# Swapping side chains in a minibinder for an Aeromonas methyltransferase

A phenylalanine at the end of a β-strand was the landmark of this site, with helices nearby presenting tryptophan and leucine side chains. The target was a class I SAM-dependent methyltransferase from Aeromonas, possibly just one domain of it, and the binder had 68 residues. All structures and binding effects here were computed by a model, and none was measured.

Target sequence: MLEPWLEVAPRRLLDVGAGSGRDAAFLAGLNSGNNVVAVEPCHALSALGQHHTRTLAVTWVNDSMPALSHVIGPFDLILLSAVWMHLSLADRPLALARLGELLSPQGYLVLSLRFSVSEQV

Starting binder: MTYEEILALLEALKKRLKDDDNVIIAINIGDYKIMFMPDGKKAVYKSKGRELSKEEAKEILERELKKL

Here is the predicted structure of the unmutated complex.
């Protein structure tokens, strides 16, 4: 179902909460002209992601929402992969304002939400 | 989070972004992937690849969220 926006050839993409790089690698692989900026505040995950994406056009930045102060826009697509639900209610408006600044005209903001049963006792 | 809260999030995101920006919410829940697209169209992609109506997507989300 992502095909309609894939027909646009996005050139600069942002993956917020990139973790071990799975989504960043997917985005970089969609089009040889794509350049992905992967944001991950956890150094251990970022190190795994840098290794995973070492042959791809992915640049890793140690940063986090809401400020994203070290990220330089604009981006044709911004992916929030399972990170929105972790923002406090107070931080969400701040994050949106920053994401709006980073999004190029007619750009795509994609929020990926994941819901699963938790069995922690 | 309820279905109504998901719709409110979509509207809040659209309201806070520029008019020509596009917002997609991709929801992974149970065996379903449901997408809220910029043209208002929603789809569920599973092993069978069937697209769902808005009413079907609402029913699935409400049912699956109650399991959480």
């Amino acid at each position: 179902m992502l095909e309609p926006w894939l027909e646009v050839a996005p050139r600069r993409l942002l993956d917020v909460g990139a973790g071990s790089g799975r989504d960043a690698a997917f985005l970089a692989g969609l089009n040889s002209g794509n350049n992905v900026v992967a944001v991950e505040p956890c150094h251990a995950l970022s190190a795994l992601g840098q290794h995973h994406t070492r042959t791809l056009a992915v640049t890793w930045v140690n940063d986090s929402m809401p400020a994203l102060s070290h990220v330089i826009g604009p981006f044709d697509l911004i992916l929030l992969s399972a990170v929105w639900m972790h923002l406090s209610l107070a931080d969400r408006p701040l994050a949106l304002a920053r994401l709006g600044e980073l999004l190029s005209p007619q750009g795509y903001l994609v929020l990926s939400l994941r819901f699963s049963v938790s069995e922690q006792v | 989070m309820t279905y109504e809260e998901i719709l409110a999030l979509l509207e809040a995101l659209k309201k806070r972004l520029k008019d020509d920006d596009n917002v997609i919410i991709a929801i992974n829940i149970g065996d379903y992937k449901i997408m809220f697209m910029p043209d208002g169209k929603k789809a569920v992609y599973k092993s069978k690849g069937r697209e769902l109506s808005k009413e079907e997507a609402k029913e699935i989300l409400e049912r699956e969220l109650k399991k959480l």

The binder's first strand began paired with the target's strand from Gly107 to that phenylalanine, Phe115, through backbone hydrogen bonds. Its first helix lay against the target's Trp84, Pro93 and Leu96, while its second reached Phe115. In each round, a script made swaps in the parent sequence, the best binder up to that point.

## Round 1: V23I, A43M, L65K

The reading on V23I, A43M and L65K was probably no real difference in predicted affinity, so the parent stayed. On the binder's second helix, Lys65 lay against the target's Phe115 as leucine had, plausibly because lysine has a long hydrocarbon stem. Strand position 23 still only grazed the target's Leu109, and strand position 43 made no lasting contact.

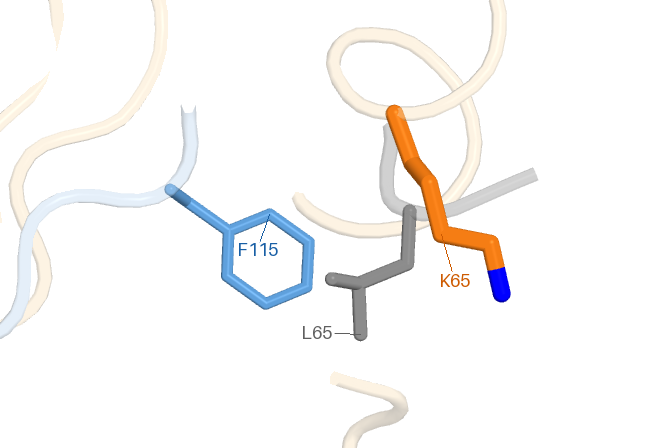
L65K beside the target's Phe115, with the old side chain gray, the new one orange and target residues blue. The close-ups each come from a single predicted structure, whose polar contacts are dashed; the text follows the consensus of the predictions, so the two can differ.

## Round 2: L9K, I25L, N28K

Carrying L9K, I25L and N28K, the binder was predicted to attach far less firmly, and the swaps were dropped. Its helical Leu9 had covered the target's Trp84, while its strand residues Ile25 and Asn28 had met Leu113 and Arg114. The variant could not be placed reliably. A charge against tryptophan's nonpolar face, or lysine near arginine, could have been responsible.

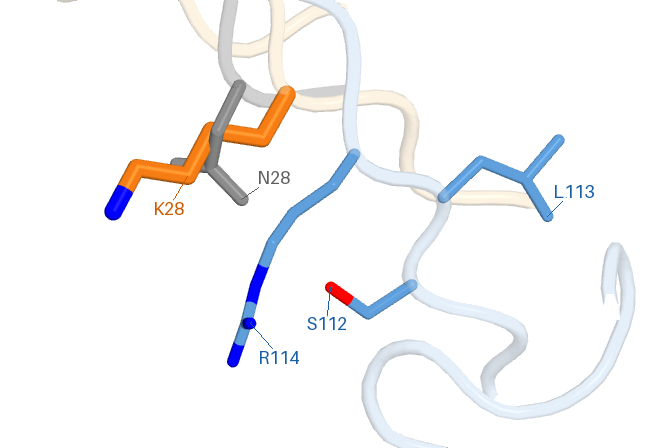
N28K with the target's Ser112, Leu113 and Arg114.

## Round 3: I24Y, I29S

In the I24Y, I29S variant, the modelled interaction was weakened, and the parent stayed. On the binder's first strand, Tyr24 kept its backbone pairing but traded the target's Trp5 and Val110 for Pro4. Small, polar Ser29 let go of Phe115. The binder's Asn28 also lost its backbone pairing, suggesting a frayed strand end that a new salt bridge elsewhere did not offset.

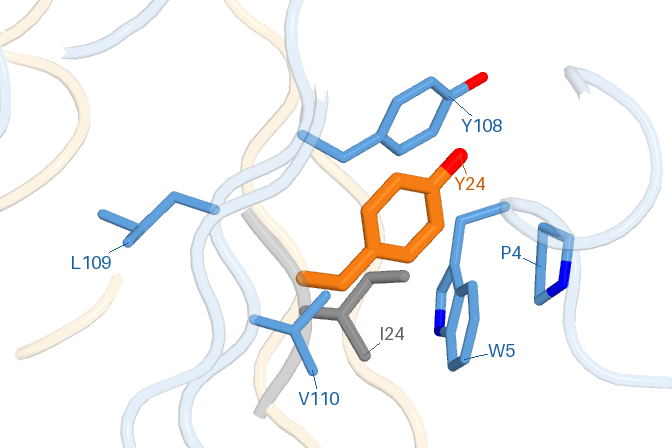
I24Y among the target's Pro4, Trp5, Tyr108 and Val110.

## Round 4: L13I, L65M

By the model's reckoning, the L13I, L65M variant was a far stronger binder, and it became the parent sequence. On the first helix, Ile13 kept leucine's contacts with the target's Leu96 and Leu111 and added Trp84. The binder's Met65 remained on Phe115. Reshaped nonpolar side chains may have fitted better, though these modest contact changes hardly explained so large a gain.

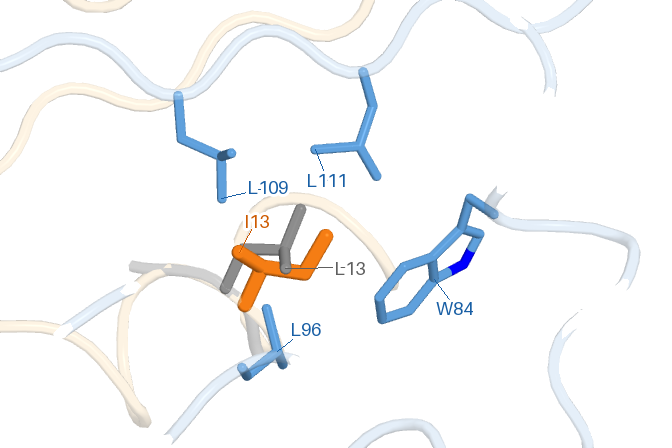
L13I with the target's Trp84, Leu96, Leu109 and Leu111.

## Round 5: D21Q, A26I, K48N

The predicted effect of D21Q, A26I and K48N on affinity was beneficial, and all were carried forward. In the binder's loop, Gln21 formed hydrogen bonds to the target's backbone at Gly100 and Leu103; an amide can donate such bonds, whereas charged aspartate cannot. Its Ile26, a good strand former, added packing on Val110. Either could have helped, while strand position 48 stayed off the interface.

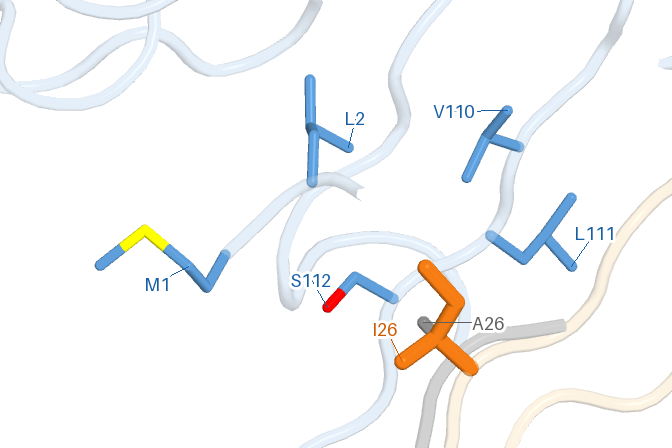
A26I near the target's Val110, Leu111 and Ser112.

## Round 6: R16K, I29V

Given R16K and I29V, the variant was expected to match the parent sequence in binding, and it was not adopted. The binder's helical Lys16 kept the target's Leu96 but lost Pro93, and its Val29 still met Phe115. Preserving charge at one position and branched, nonpolar character at the other apparently sufficed.

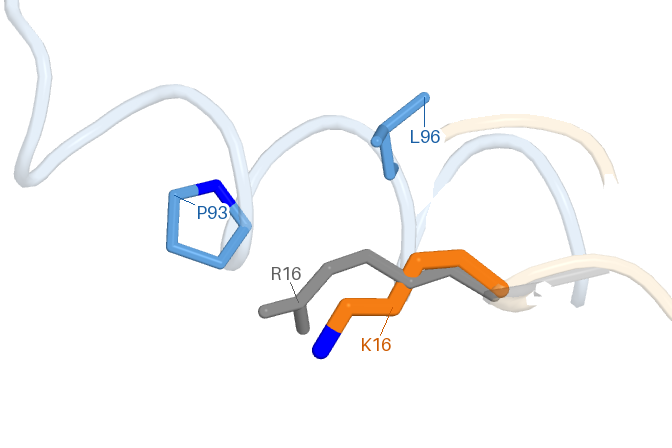
R16K beside the target's Pro93 and Leu96.

## Round 7: L17E, I24M, I27F

The reading on L17E, I24M and I27F was probably a large loss in predicted affinity, so they were discarded. The binder's loop residue Glu17 gave up the target's Leu103 and Leu109, unsuitable partners for a carboxylate. Its Met24 kept strand pairing but lost Trp5 and Tyr108, while Phe27 retained Leu113 and Phe115. Lost nonpolar packing seemed the likeliest cause.

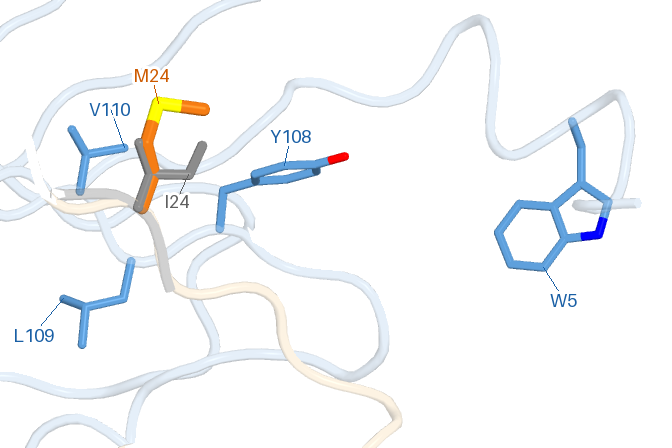
I24M with the target's Trp5, Tyr108, Leu109 and Val110.

## Round 8: R16M, L17F, I25F

Carrying R16M, L17F and I25F, the binder was expected to attach less firmly, and the parent stayed. Its Met16 kept arginine's contacts, Phe17 extended its reach to the target's Leu96, Leu99 and Gly100, and Phe25 moved from Leu113 to Leu111. Meanwhile the binder's Leu9 lost Trp84 and its Ile13 lost Leu111, suggesting that the bulky rings displaced the first helix.

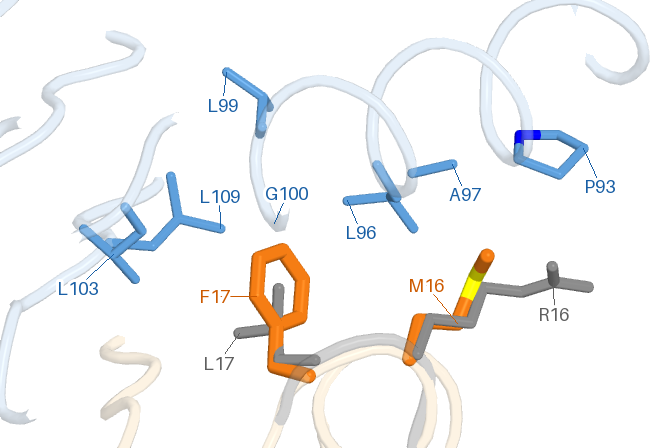
L17F and R16M with the target's Pro93, Leu96, Leu99, Gly100, Leu103 and Leu109.

## Round 9: L17F, L68T

In the L17F, L68T variant, the predicted interaction was greatly weakened, and neither swap was kept. The binder's Phe17 spread out as before, and its Ile13 again lost the target's Leu111. At the binder's C-terminus, the smaller, more polar Thr68 left Phe115 and Ser116 and only brushed Val117. Crowding at one end may have compounded lost packing at the other.

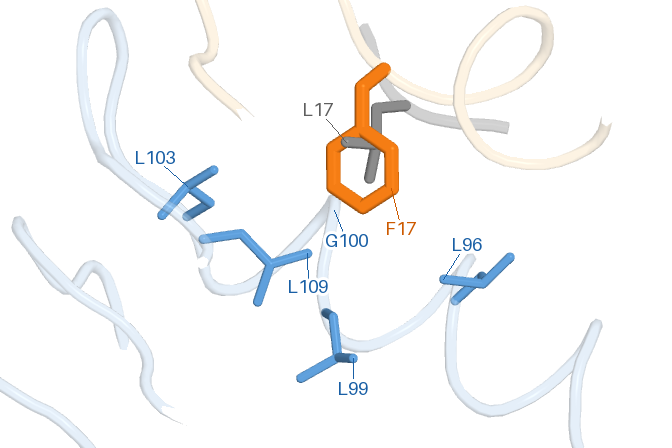
L17F among the target's Leu96, Leu99, Gly100, Leu103 and Leu109.

## Round 10: I26K, K33M, M35F

By the model's reckoning, the I26K, K33M, M35F variant bound about as well as the parent sequence, which was retained. The binder's Lys26 exchanged packing on the target's Val110 for a salt bridge with Glu3. On its second strand, Met33 lost lysine's hydrogen bond to the target's Met1, while Phe35 added contact with Leu2 and Pro4. These gains and losses may have cancelled.

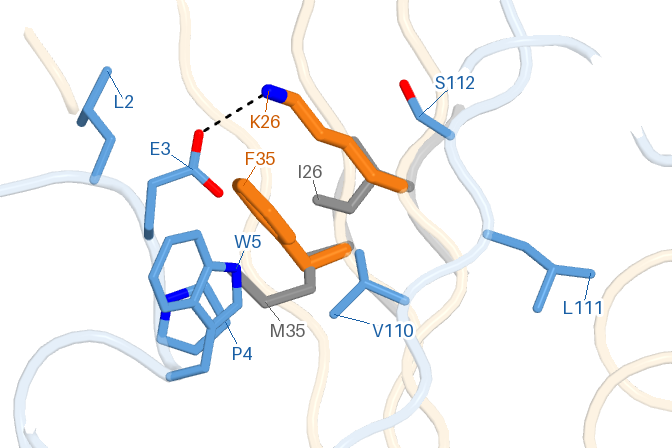
I26K and M35F with the target's Leu2, Glu3, Pro4 and Val110.

## Round 11: N22W, L68I

No real effect on affinity was expected from N22W and L68I, and the parent stayed. Early in the binder's first strand, Trp22 replaced asparagine's side-chain bonds to the target's backbone with packing and a hydrogen bond at Gln106. Strand pairing survived, suggesting room for a ring. The binder's Ile68, still nonpolar, lost Val117 but held Phe115 and Ser116.

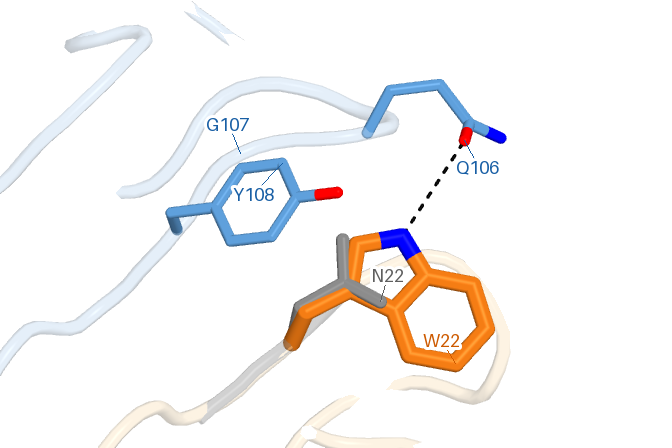
N22W beside the target's Gln106, Gly107 and Tyr108.

## Round 12: I13A, N22Y, L61F

Given I13A, N22Y and L61F, the variant was expected to surpass the parent sequence in binding, and it replaced it. The binder's Ala13 made only faint contact, and Tyr22 rested on the target's Gln106 and Tyr108. On the second helix, Phe61 reached Phe115, which leucine had not, and the binder's Ile6 gained Leu113 and Phe115. Fuller burial of the target's ring may have outweighed the packing surrendered at position 13.

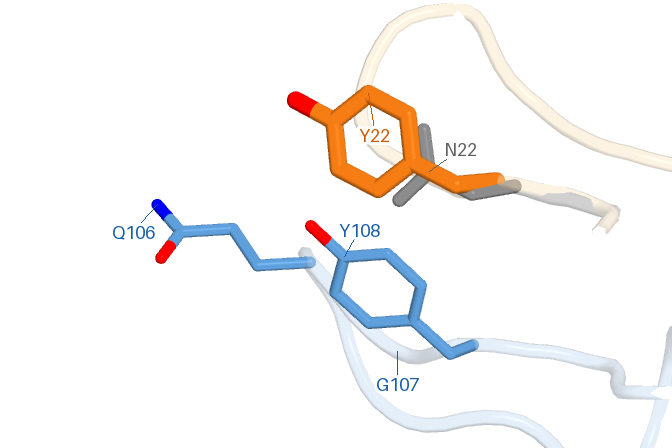
N22Y with the target's Gln106, Gly107 and Tyr108.

## Round 13: I6A, A13R, L17R

The reading on I6A, A13R and L17R was probably a large loss in predicted affinity, and they were dropped. No dependable binding arrangement emerged. Ala6 removed a binder side chain that had covered the target's Leu113 and Phe115, and the arginines brought bulk and charge to positions facing Leu96, Leu103 and Leu109. Any of these could have disrupted the nonpolar interface.

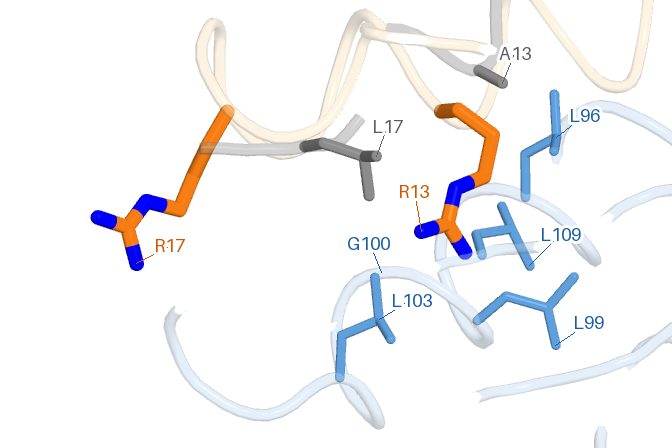
A13R and L17R, laid onto the parent's pose, near the target's Leu96, Leu103 and Leu109.

## Round 14: R16K, Y22N, S47D

Carrying R16K, Y22N and S47D, the binder was predicted to attach about as firmly, so the parent stayed. Its Asn22 recovered hydrogen bonds to the target's backbone at Gln106 and Gly107, perhaps compensating for the missing ring. Its Lys16 kept Leu96 and Ala97 and added Pro93, while loop position 47 remained out of contact.

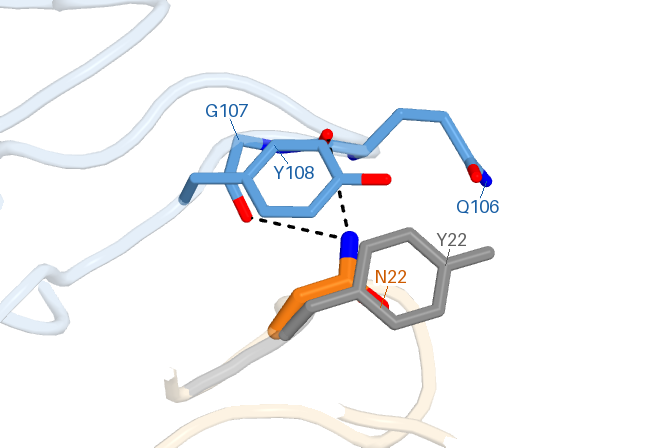
Y22N beside the target's Gln106, Gly107 and Tyr108.

## Round 15: Y22N, K41R

In the Y22N, K41R variant, the modelled interaction was preserved, and the parent was retained. The binder's Asn22 restored the same hydrogen bonds, and strand position 41 had no steady partner before or after. Since removing tyrosine again cost little, the gain in round 12 probably came from I13A, L61F or both.

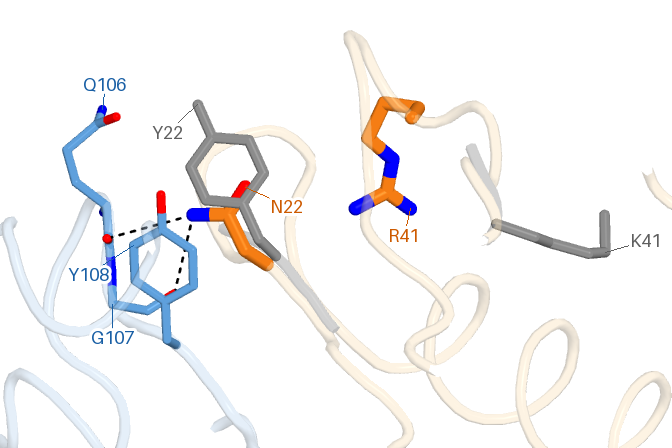
Y22N, from the variant also carrying K41R, with the target's Gln106, Gly107 and Tyr108.

## Round 16: Q21E, L68M

By the model's reckoning, the Q21E, L68M variant was a far weaker binder, and it was discarded. The binder's Glu21 lost glutamine's hydrogen bonds to the target's backbone at Leu103 and Ser104, touching Pro105 instead. The pose shifted, with the binder's Met68 now on Leu113, Arg114 and Phe115. Losing the amide donor was a plausible cause, though it was not tested alone.

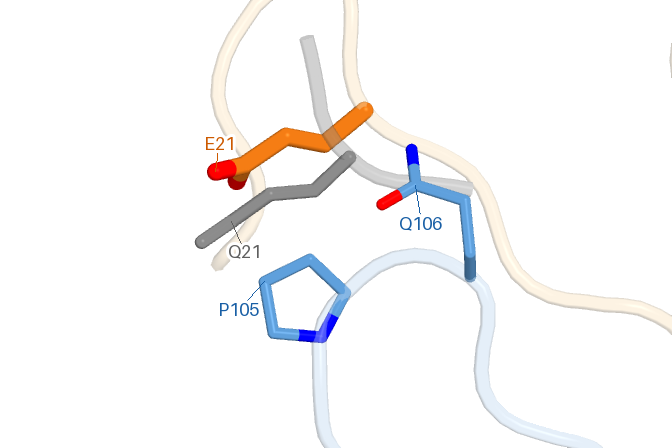
Q21E near the target's Pro105 and Gln106, with the old binder laid onto the new pose.

## Round 17: L7I, A12E, K33E

Essentially no effect on affinity was expected from L7I, A12E and K33E, and the parent stayed. On the binder's first helix, Ile7 made no lasting contact and Glu12 leaned on the target's Leu96. Its Glu33 touched the target's Met1. Both charges probably sat at the rim, where water could reach them.

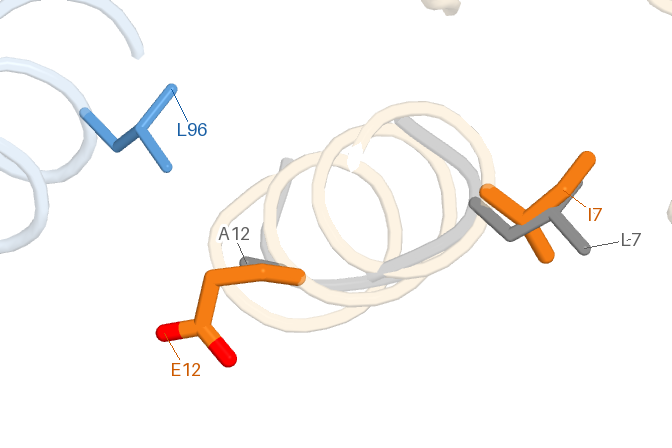
A12E and L7I, shown with the target's Leu96.

## What the predictions favored for this target

The best design came from round 12, with a confidently modelled interface and far stronger predicted binding than the start. It carried L13A, D21Q, N22Y, A26I, K48N, L61F and L65M.

Final binder: MTYEEILALLEAAKKRLKDDQYVIIIINIGDYKIMFMPDGKKAVYKSNGRELSKEEAKEIFEREMKKL

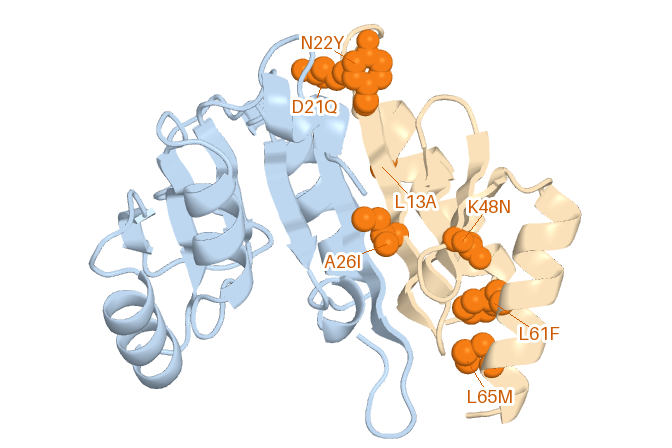
The final complex, with the target pale blue, the binder pale orange and side chains differing from the start as orange spheres.

The predictions favored a binder strand paired through positions 22, 24, 26 and 28 with the target's Gly107 to Phe115, with isoleucine at 24 against Tyr108 and Val110 and at 25 against Leu111 and Leu113. They also favored nonpolar cover for the target's Phe115, supplied by the binder's Met1, Ile6, Ile27, Ile29, Phe61, Met65 and Leu68. The binder's Leu9 suited Trp84, its Leu17 suited Leu103, and its Gln21 offered a donor to the target's loop backbone. Isoleucine and alanine each featured in improved designs at position 13.

There was latitude elsewhere in the binder: arginine or lysine at 16, asparagine or an aromatic ring at 22, and lysine at 26 or 65. Because swaps came in groups, the warnings remained inferences. The predictions argued against charge at binder positions 9, 13 and 17, extra bulk at 17 and 25, replacing Ile24, acidic residues at 21, and small side chains at 6, 29 and 68 that would withdraw from the target's Phe115.